Designing a nanobody against a bacterial cold shock domain protein

The surface this nanobody covers lies mainly on the beta strands of a cold shock domain-containing protein from an Actinomycetes bacterium. Aromatic and aliphatic side chains are exposed there, with arginines and glutamates among them.

Target sequence: MKGVMLWFDEAKDYGFILTEDEERLYVNRDGFVDGAPVGRCARLPVRLMVAERDGRRMATEVSLVSEEPHGRARRRSTAIRASWR

Starting nanobody: QVQLQESGGGLVQAGGSLRLSCAASGSTLSNYDVGWYRQAPGKEREFVAGIYYGDYTRYADSVKGRFTISRDNDTVYLQMNSLKPEDTAVYYCAAVRIDDPYPTGSFDYWGQGTQVTVSS

Here is the predicted structure of the unmutated complex.
């Protein structure tokens, strides 16, 4: 499913994603495929899966989504990490 | 513990406007993500608009261009323009602390609701 980052706190190692279905999902550092964001990440588009642990829903397998259609541009996790500030 | 109070509901003719307000007793909403939901009789509660960390806003497709969510330090507003009969519902505000890592759902606190009735 799709969503956007709301925020991620590097010191606390968690943040939140707003899904396309209007759900606020908790995400921790381990929920990111290619490492958690460094610096400001608000409004960055993501893809994610939903996991349920102890009756609580959270985001997992989180990765950035390219702003272009599939056939025009690809973004690597490394390039995305460099631009999160 | 936070108690939310909606106000500004009422009866209005189609094409009219209303402004809803949501306030927290004994606190401010500045550290909260806040959403507006609505529920018509016999229907499930549905998302209307939300205002999130950094004043990021989101709208349901059915209200885009007609409704505007905003906030000051203490109060969150929903300006509803070009109202239609299908906007008739009880409107609820909902809030959650921005930094709560273990919410019980999307929002922890809900108001009692305010009725909006749009006549044709």
């Amino acid at each position: 499913m799709k969503g956007v980052m709301l925020w991620f706190d590097e010191a606390k190692d968690y943040g939140f994603i707003l899904t396309e279905d209007e759900e606020r999902l908790y995400v921790n550092r381990d929920g990111f495929v290619d490492g958690a964001p460094v610096g400001r990440c608000a409004r960055l588009p993501v893809r994610l899966m939903v996991a349920e642990r102890d009756g609580r829903r959270m985001a997992t397998e989180v990765s950035l989504v390219s702003e272009e259609p599939h056939g025009r541009a690809r973004r690597r996790s490394t390039a995305i990490r460099a631009s999160w500030r | 513990q936070v108690q939310l109070q909606e106000s500004g509901g009422g009866l209005v003719q189609a094409g009219g406007s209303l402004r809803l307000s949501c306030a927290a007793s004994g606190s401010t909403l500045s550290n909260y993500d806040v959403g507006w939901y609505r529920q018509a009789p016999g229907k499930e509660r549905e998302f209307v608009a939300g205002i999130y960390y950094g004043d990021y806003t989101r709208y349901a497709d059915s209200v885009k261009g007609r409704f505007t969510i905003s906030r000051d330090n203490d109060t969150v507003y929903l300006q509803m323009n070009s109202l239609k009969p299908e906007d008739t519902a009880v409107y609820y505000c909902a809030a959650v602390r921005i930094d709560d890592p273990y919410p019980t759902g999307s929002f922890d606190y809900w108001g009692q609701g305010t009725q909006v009735t749009v006549s044709s």

Residues are numbered sequentially along each chain, not by an antibody convention. Every structure here, and every gain, loss or lack of change, is a computed estimate rather than a measurement.

At the start, the binder's CDR2 loop lays Y52 and Y56 over a hydrophobic patch of target V4, L6 and L18, while CDR3 reaches target W7, Y14 and R56. Binder D33 and R58 form salt bridges with target R24 and E22, respectively. Each round mutates the best design so far, called the incumbent, and is judged against it.

What does I98Y do in the binder's CDR3? The calculation strongly favors it, and the mutant becomes the incumbent. Isoleucine rests against target W7; tyrosine keeps that contact and adds a backbone hydrogen bond to target R24, while neighboring binder D99 also comes to lie against W7. A flat aromatic ring may suit the tryptophan better than a branched side chain does, helping this stretch of loop settle.

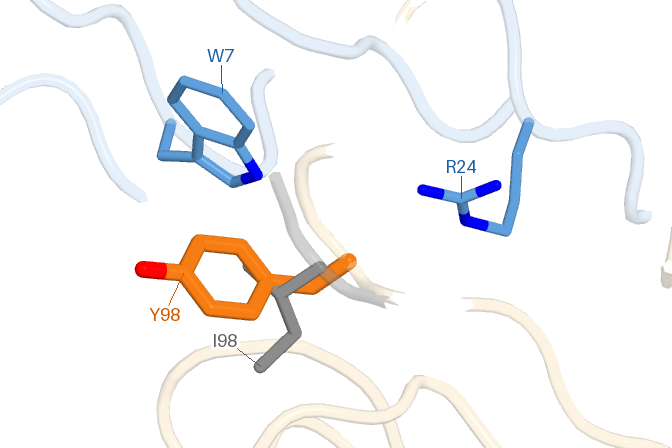
I98Y beside target W7 and R24, with the old side chain in gray, the new one in orange and target residues in blue. Here and below, any dashes link polar atoms that lie close in one sampled model; the description keeps to bonds found in a majority of the models.

How does Y98F compare? It is disfavored, so Y98 stays. Phenylalanine retains the contact with target W7 and the backbone hydrogen bond to target R24, and even adds a backbone hydrogen bond to W7. The tyrosine hydroxyl appears to be worth something, but the contacts do not show why.

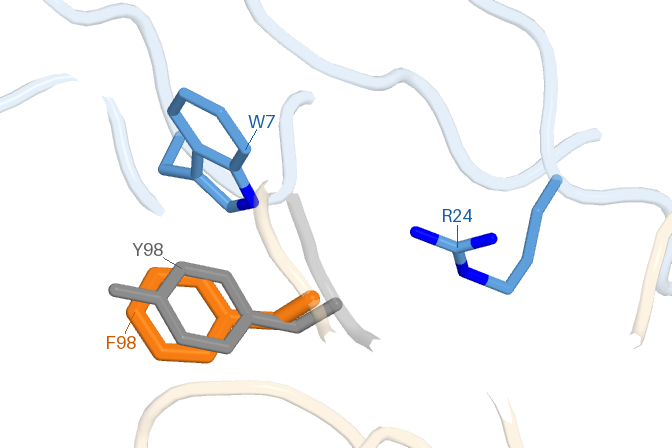
Y98F with target W7 and R24.

What happens next door with D99L? This mutation is heavily disfavored by the calculation and is dropped. The aspartate lies against target W7 and hydrogen bonds through its backbone to target Y14, whereas the leucine variant cannot be placed reliably on the target. Leucine might seem a natural partner for aromatic rings, but the short, charged aspartate may help shape the loop or complement the target's arginines.

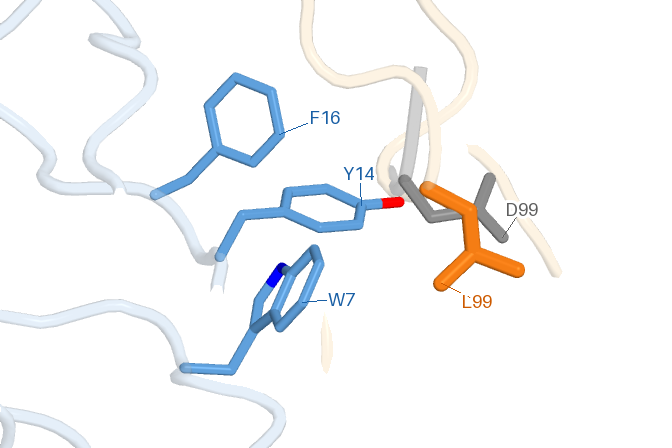
D99L laid onto the earlier design's pose, with target W7, Y14 and F16.

What about D33Q, R58H and Y98E together? The combination is strongly disfavored, and the incumbent stands. Beforehand, binder D33 pairs with target R24, and binder R58 pairs with target E22 while touching target L18 and hydrogen bonding to the backbone of target T19. Binder Y98 sits against target W7. Afterward, no dependable arrangement emerges. Giving up charge pairs and replacing a ring with a carboxylate could both hurt, but the blame cannot be assigned to any one mutation.

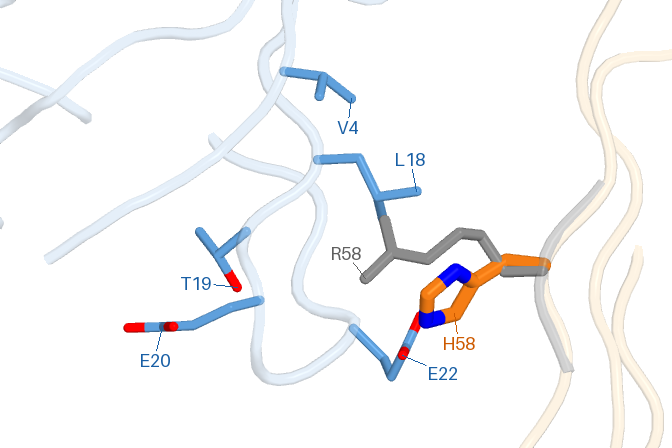
R58H superimposed on the earlier design's pose, with target V4, L18, T19, E20 and E22.

How does Y52V fare in CDR2? The calculation disfavors it by a wide margin, so tyrosine is kept. Binder Y52 spans target L6, L18 and R24, and with valine the position of the nanobody becomes uncertain. Valine is hydrophobic too, but it is probably too short to cover both leucines and reach the arginine.

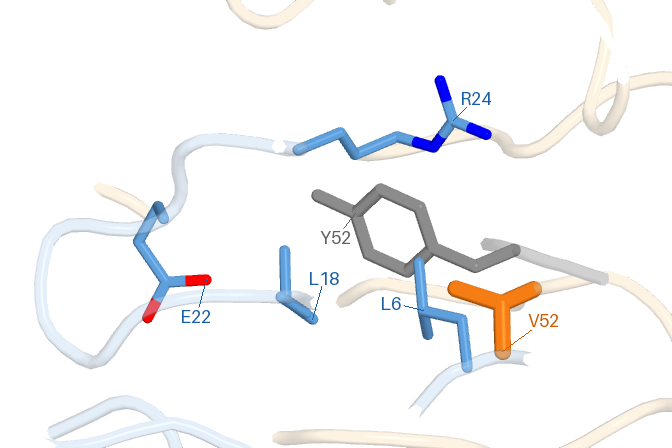
Y52V among target L6, L18, E22 and R24.

What comes of combining Y52K, Y98F and P101T? This set is strongly disfavored, and none of it is carried forward. In the incumbent, Y52 covers the target's leucines, Y98 meets target W7, and P101 rests on target Y14 and Y26. The variant yields no trustworthy complex to compare. Lysine would bring a positive charge close to target R24, and threonine would loosen a loop that proline restrains. Y98F is already disfavored alone, but its share of this larger loss is unknown.

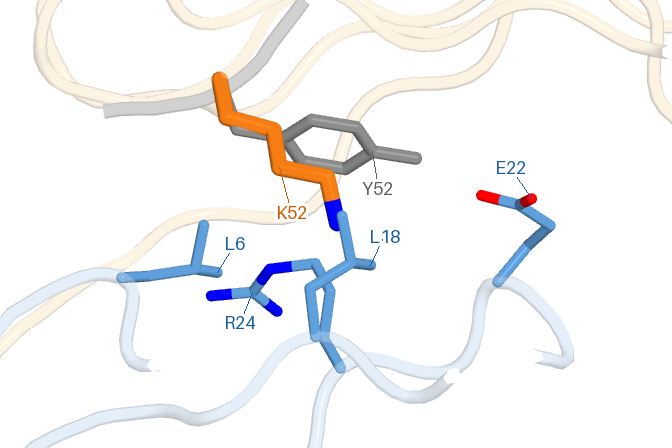
Y52K laid onto the earlier design's pose, with target L6, L18, E22 and R24.

And Y52P by itself? Proline is heavily disfavored, leaving the incumbent unchanged. The ring that meets target L6, L18 and R24 is gone, and the model finds no convincing placement for the binder. Proline offers little reach and lacks a backbone amide hydrogen, so it may distort CDR2 as well as uncover the patch.

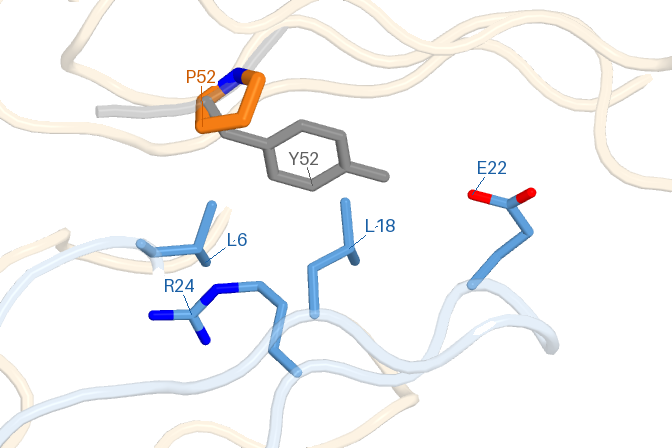
Y52P overlaid on the earlier design's pose, with target L6, L18, E22 and R24.

What is the effect of Y56D? The calculation strongly disfavors it, and Y56 remains. This binder tyrosine lies across target V4, L18 and R43, while the aspartate variant has no well-defined docking position. An aspartate could in principle pair with the arginine, but it would put a small, charged group beside valine and leucine, which probably costs more than it returns.

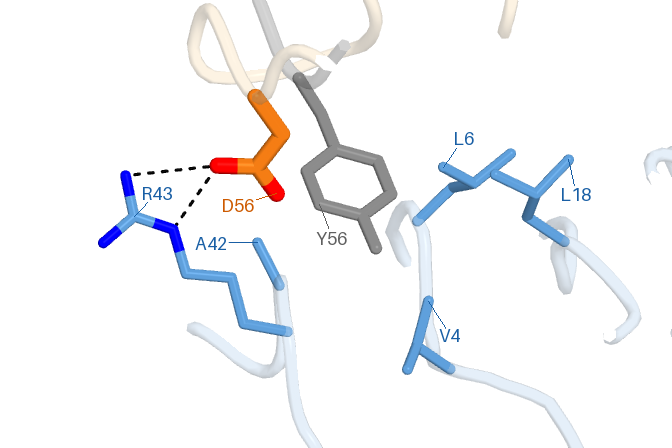
Y56D with target V4, L6, L18, A42 and R43.

Back in CDR3, how does D100L turn out? It is disfavored by a large margin and discarded. The aspartate only grazes target F16, and leucine makes similarly faint contact with target Y14 and F16. Nearby, binder P103 takes over from P101 against target Y26. These modest changes do not account well for so large a loss, although the exchange hints that the loop shifts.

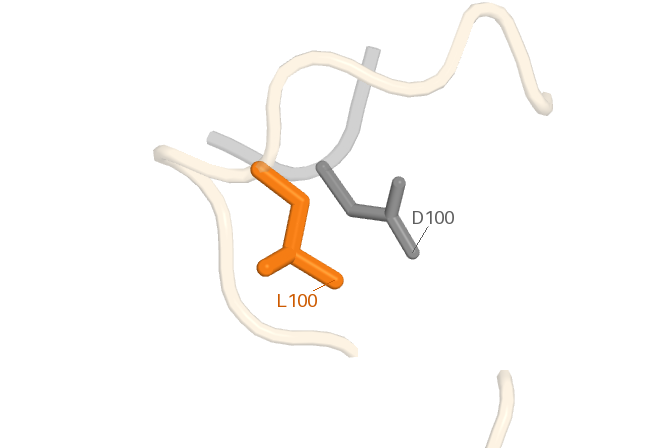
D100L, with no target residue close enough to be drawn.

What do N31D, G54E and R58H do as a group? They are favored by the calculation, and all three enter the incumbent. Binder E54 keeps the backbone hydrogen bond that glycine makes to target R43 and adds a salt bridge to target R40. Binder H58 still touches target L18 and E22, but lacks the arginine's salt bridge to E22 and its hydrogen bond to target T19. Binder position 31 has no lasting contact either way, and binder Y102 loses touch with target R56.

The new salt bridge is a plausible source of the gain, but these mutations arrive together. R58H has now appeared in both a losing and a winning set, so its own effect is unresolved.

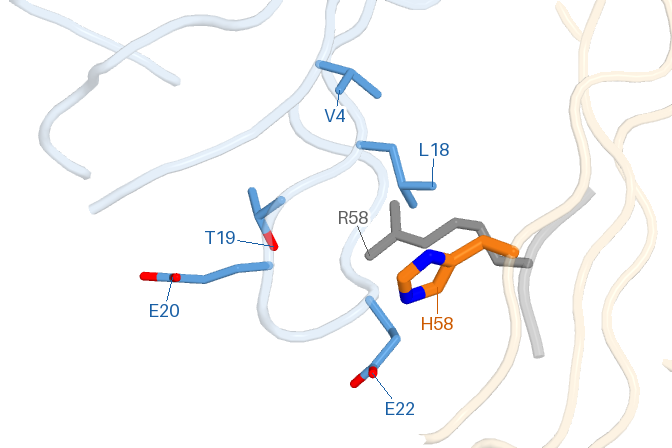
R58H with target V4, L18, T19, E20 and E22.

How does Y52N do in this new background? It is strongly disfavored and is not kept. The tyrosine's contacts with target L6, L18 and R24 give way to a complex too uncertain to interpret. Asparagine is small and polar, a poor match for leucines. Together with the valine and proline results, this suggests that the position needs a broad ring, though no other aromatic residue is tested there.

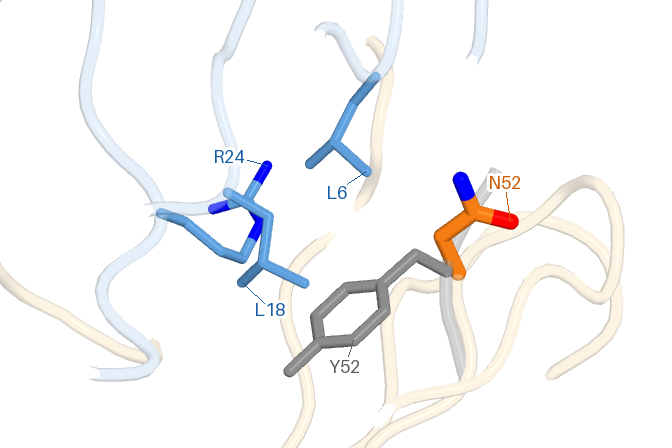
Y52N laid onto the earlier design's pose, with target L6, L18 and R24.

What follows from P101D? The calculation heavily disfavors the mutation, so proline stays. In the current incumbent, P101 rests on target Y14 and makes a backbone hydrogen bond to target R56; with aspartate, no reliable binding geometry is predicted. Proline rings often sit well on aromatic faces and also stiffen loops, and aspartate would plausibly give up both benefits.

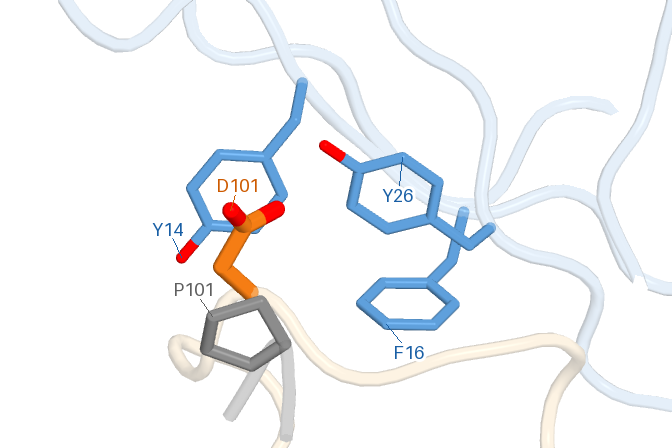
P101D superimposed on the earlier design's pose, with target Y14, F16 and Y26.

What if Y56L, D99L and G105L are made at once? The trio is strongly disfavored, and the incumbent holds. Before the change, binder Y56 covers target V4, L18 and R43, binder D99 engages target W7 and Y14, and binder G105 has no persistent contact. After it, the nanobody cannot be positioned with confidence. D99L alone caused a large loss earlier and may suffice here, so little can be concluded about the other two leucines.

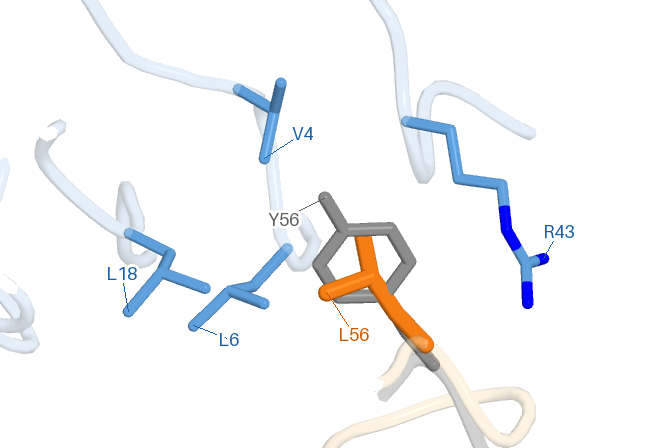
Y56L with target V4, L6, L18 and R43.

Where does T104K lead? It is favored by the calculation and joins the incumbent. Neither threonine nor lysine touches the target consistently at this CDR3 position, but binder Y102 regains its contact with target R56. The benefit may be indirect, through the shape of the loop, since the lysine has no contact of its own to explain it.

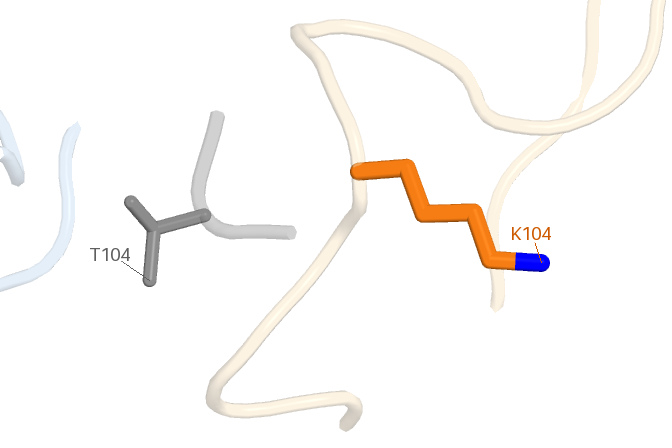
T104K with the old binder laid onto the new pose and no target residue close enough to be drawn.

How do E54G, Y56F and Y98I fare together? The calculation disfavors them, and the incumbent keeps E54, Y56 and Y98. Glycine loses the salt bridge to target R40 but retains the backbone hydrogen bond to target R43. Phenylalanine preserves the tyrosine's contacts and adds target L6. Isoleucine still touches target W7 and bonds through its backbone to target R24, so that bond does not require tyrosine, but it lacks the backbone bond to W7 that Y98 makes by now.

Elsewhere, binder Y52 and F107 come away from target R24, and binder D99 from target W7. The two reversions are reasonable suspects, although this round cannot separate them from Y56F.

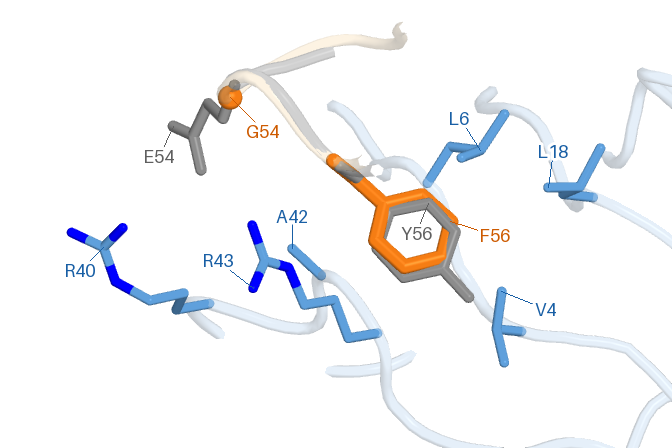
Y56F and E54G with target V4, L6, L18, R40, A42 and R43.

What does Y53A change? It is disfavored, and tyrosine is retained. Binder Y53 leans on target W7, whereas alanine only brushes target L6 and W7. A methyl group presumably leaves part of the tryptophan uncovered, though the penalty is milder than those for replacing binder Y52.

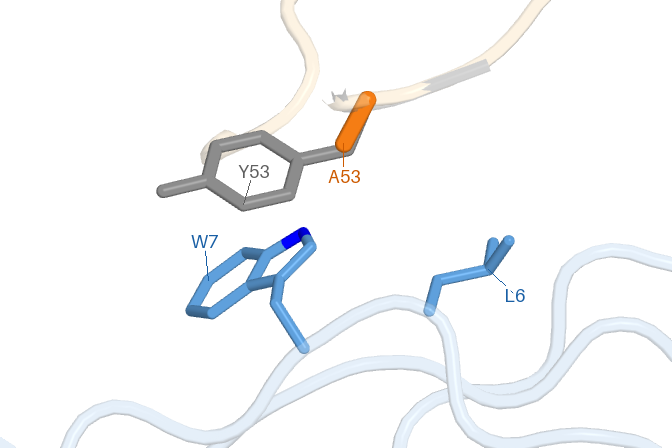
Y53A beside target L6 and W7.

And what of S30T in CDR1? The calculation is essentially indifferent, so the incumbent keeps serine. Neither residue makes a stable contact with the target, which fits a conservative swap having little effect.

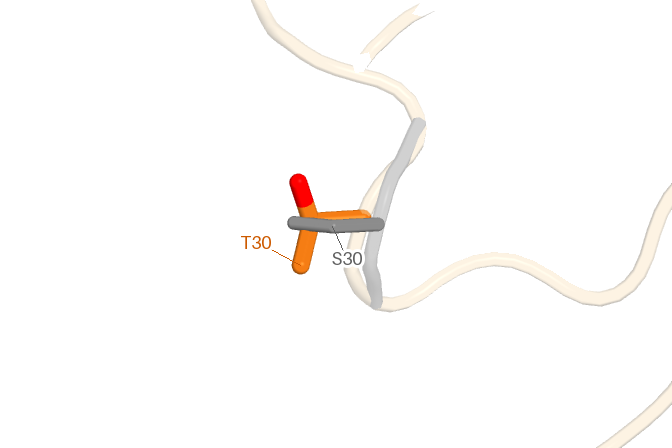
S30T, with no target residue near enough to be drawn.

Which design comes out best overall? It is the incumbent established by T104K, carrying N31D, G54E, R58H, I98Y and T104K. The calculation strongly favors it over the starting nanobody, and its interface is predicted with confidence.

Final nanobody: QVQLQESGGGLVQAGGSLRLSCAASGSTLSDYDVGWYRQAPGKEREFVAGIYYEDYTHYADSVKGRFTISRDNDTVYLQMNSLKPEDTAVYYCAAVRYDDPYPKGSFDYWGQGTQVTVSS

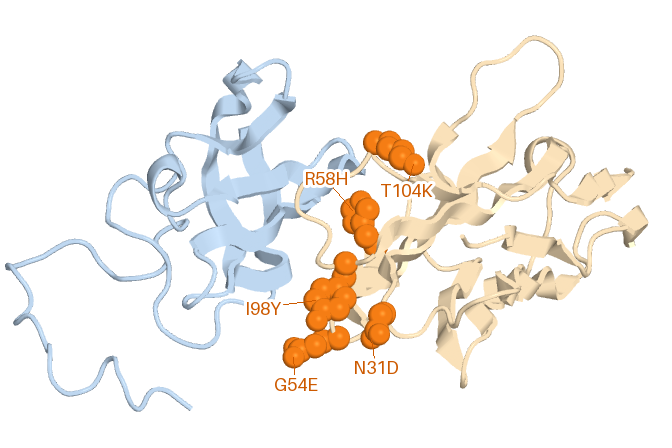
The whole final complex, with the target in pale blue, the binder in pale orange and side chains that differ from the start as orange spheres.

What, then, does this target want from a binder? The predictions favor aromatic cover for its exposed hydrophobic residues: binder Y52 across target L6, L18 and R24, binder Y56 across target V4, L18 and R43, and binder Y53 and Y98 against target W7. At binder position 98, tyrosine is preferred to both isoleucine and phenylalanine. The predictions also favor keeping the CDR3 run of D99, D100 and P101, which lies by target W7, Y14 and F16.

Around these contacts, the favored design meets target arginines with acidic side chains, pairing binder D33 with target R24 and binder E54 with target R40, although neither is tested alone. Histidine is accommodated at binder position 58, and lysine is preferred to threonine at 104 without a steady contact. The calculation argues against shrinking the CDR2 tyrosines, putting charge on the hydrophobic patch, trading binder P101 for aspartate, or replacing binder D99 or D100 with leucine merely because aromatic residues lie nearby.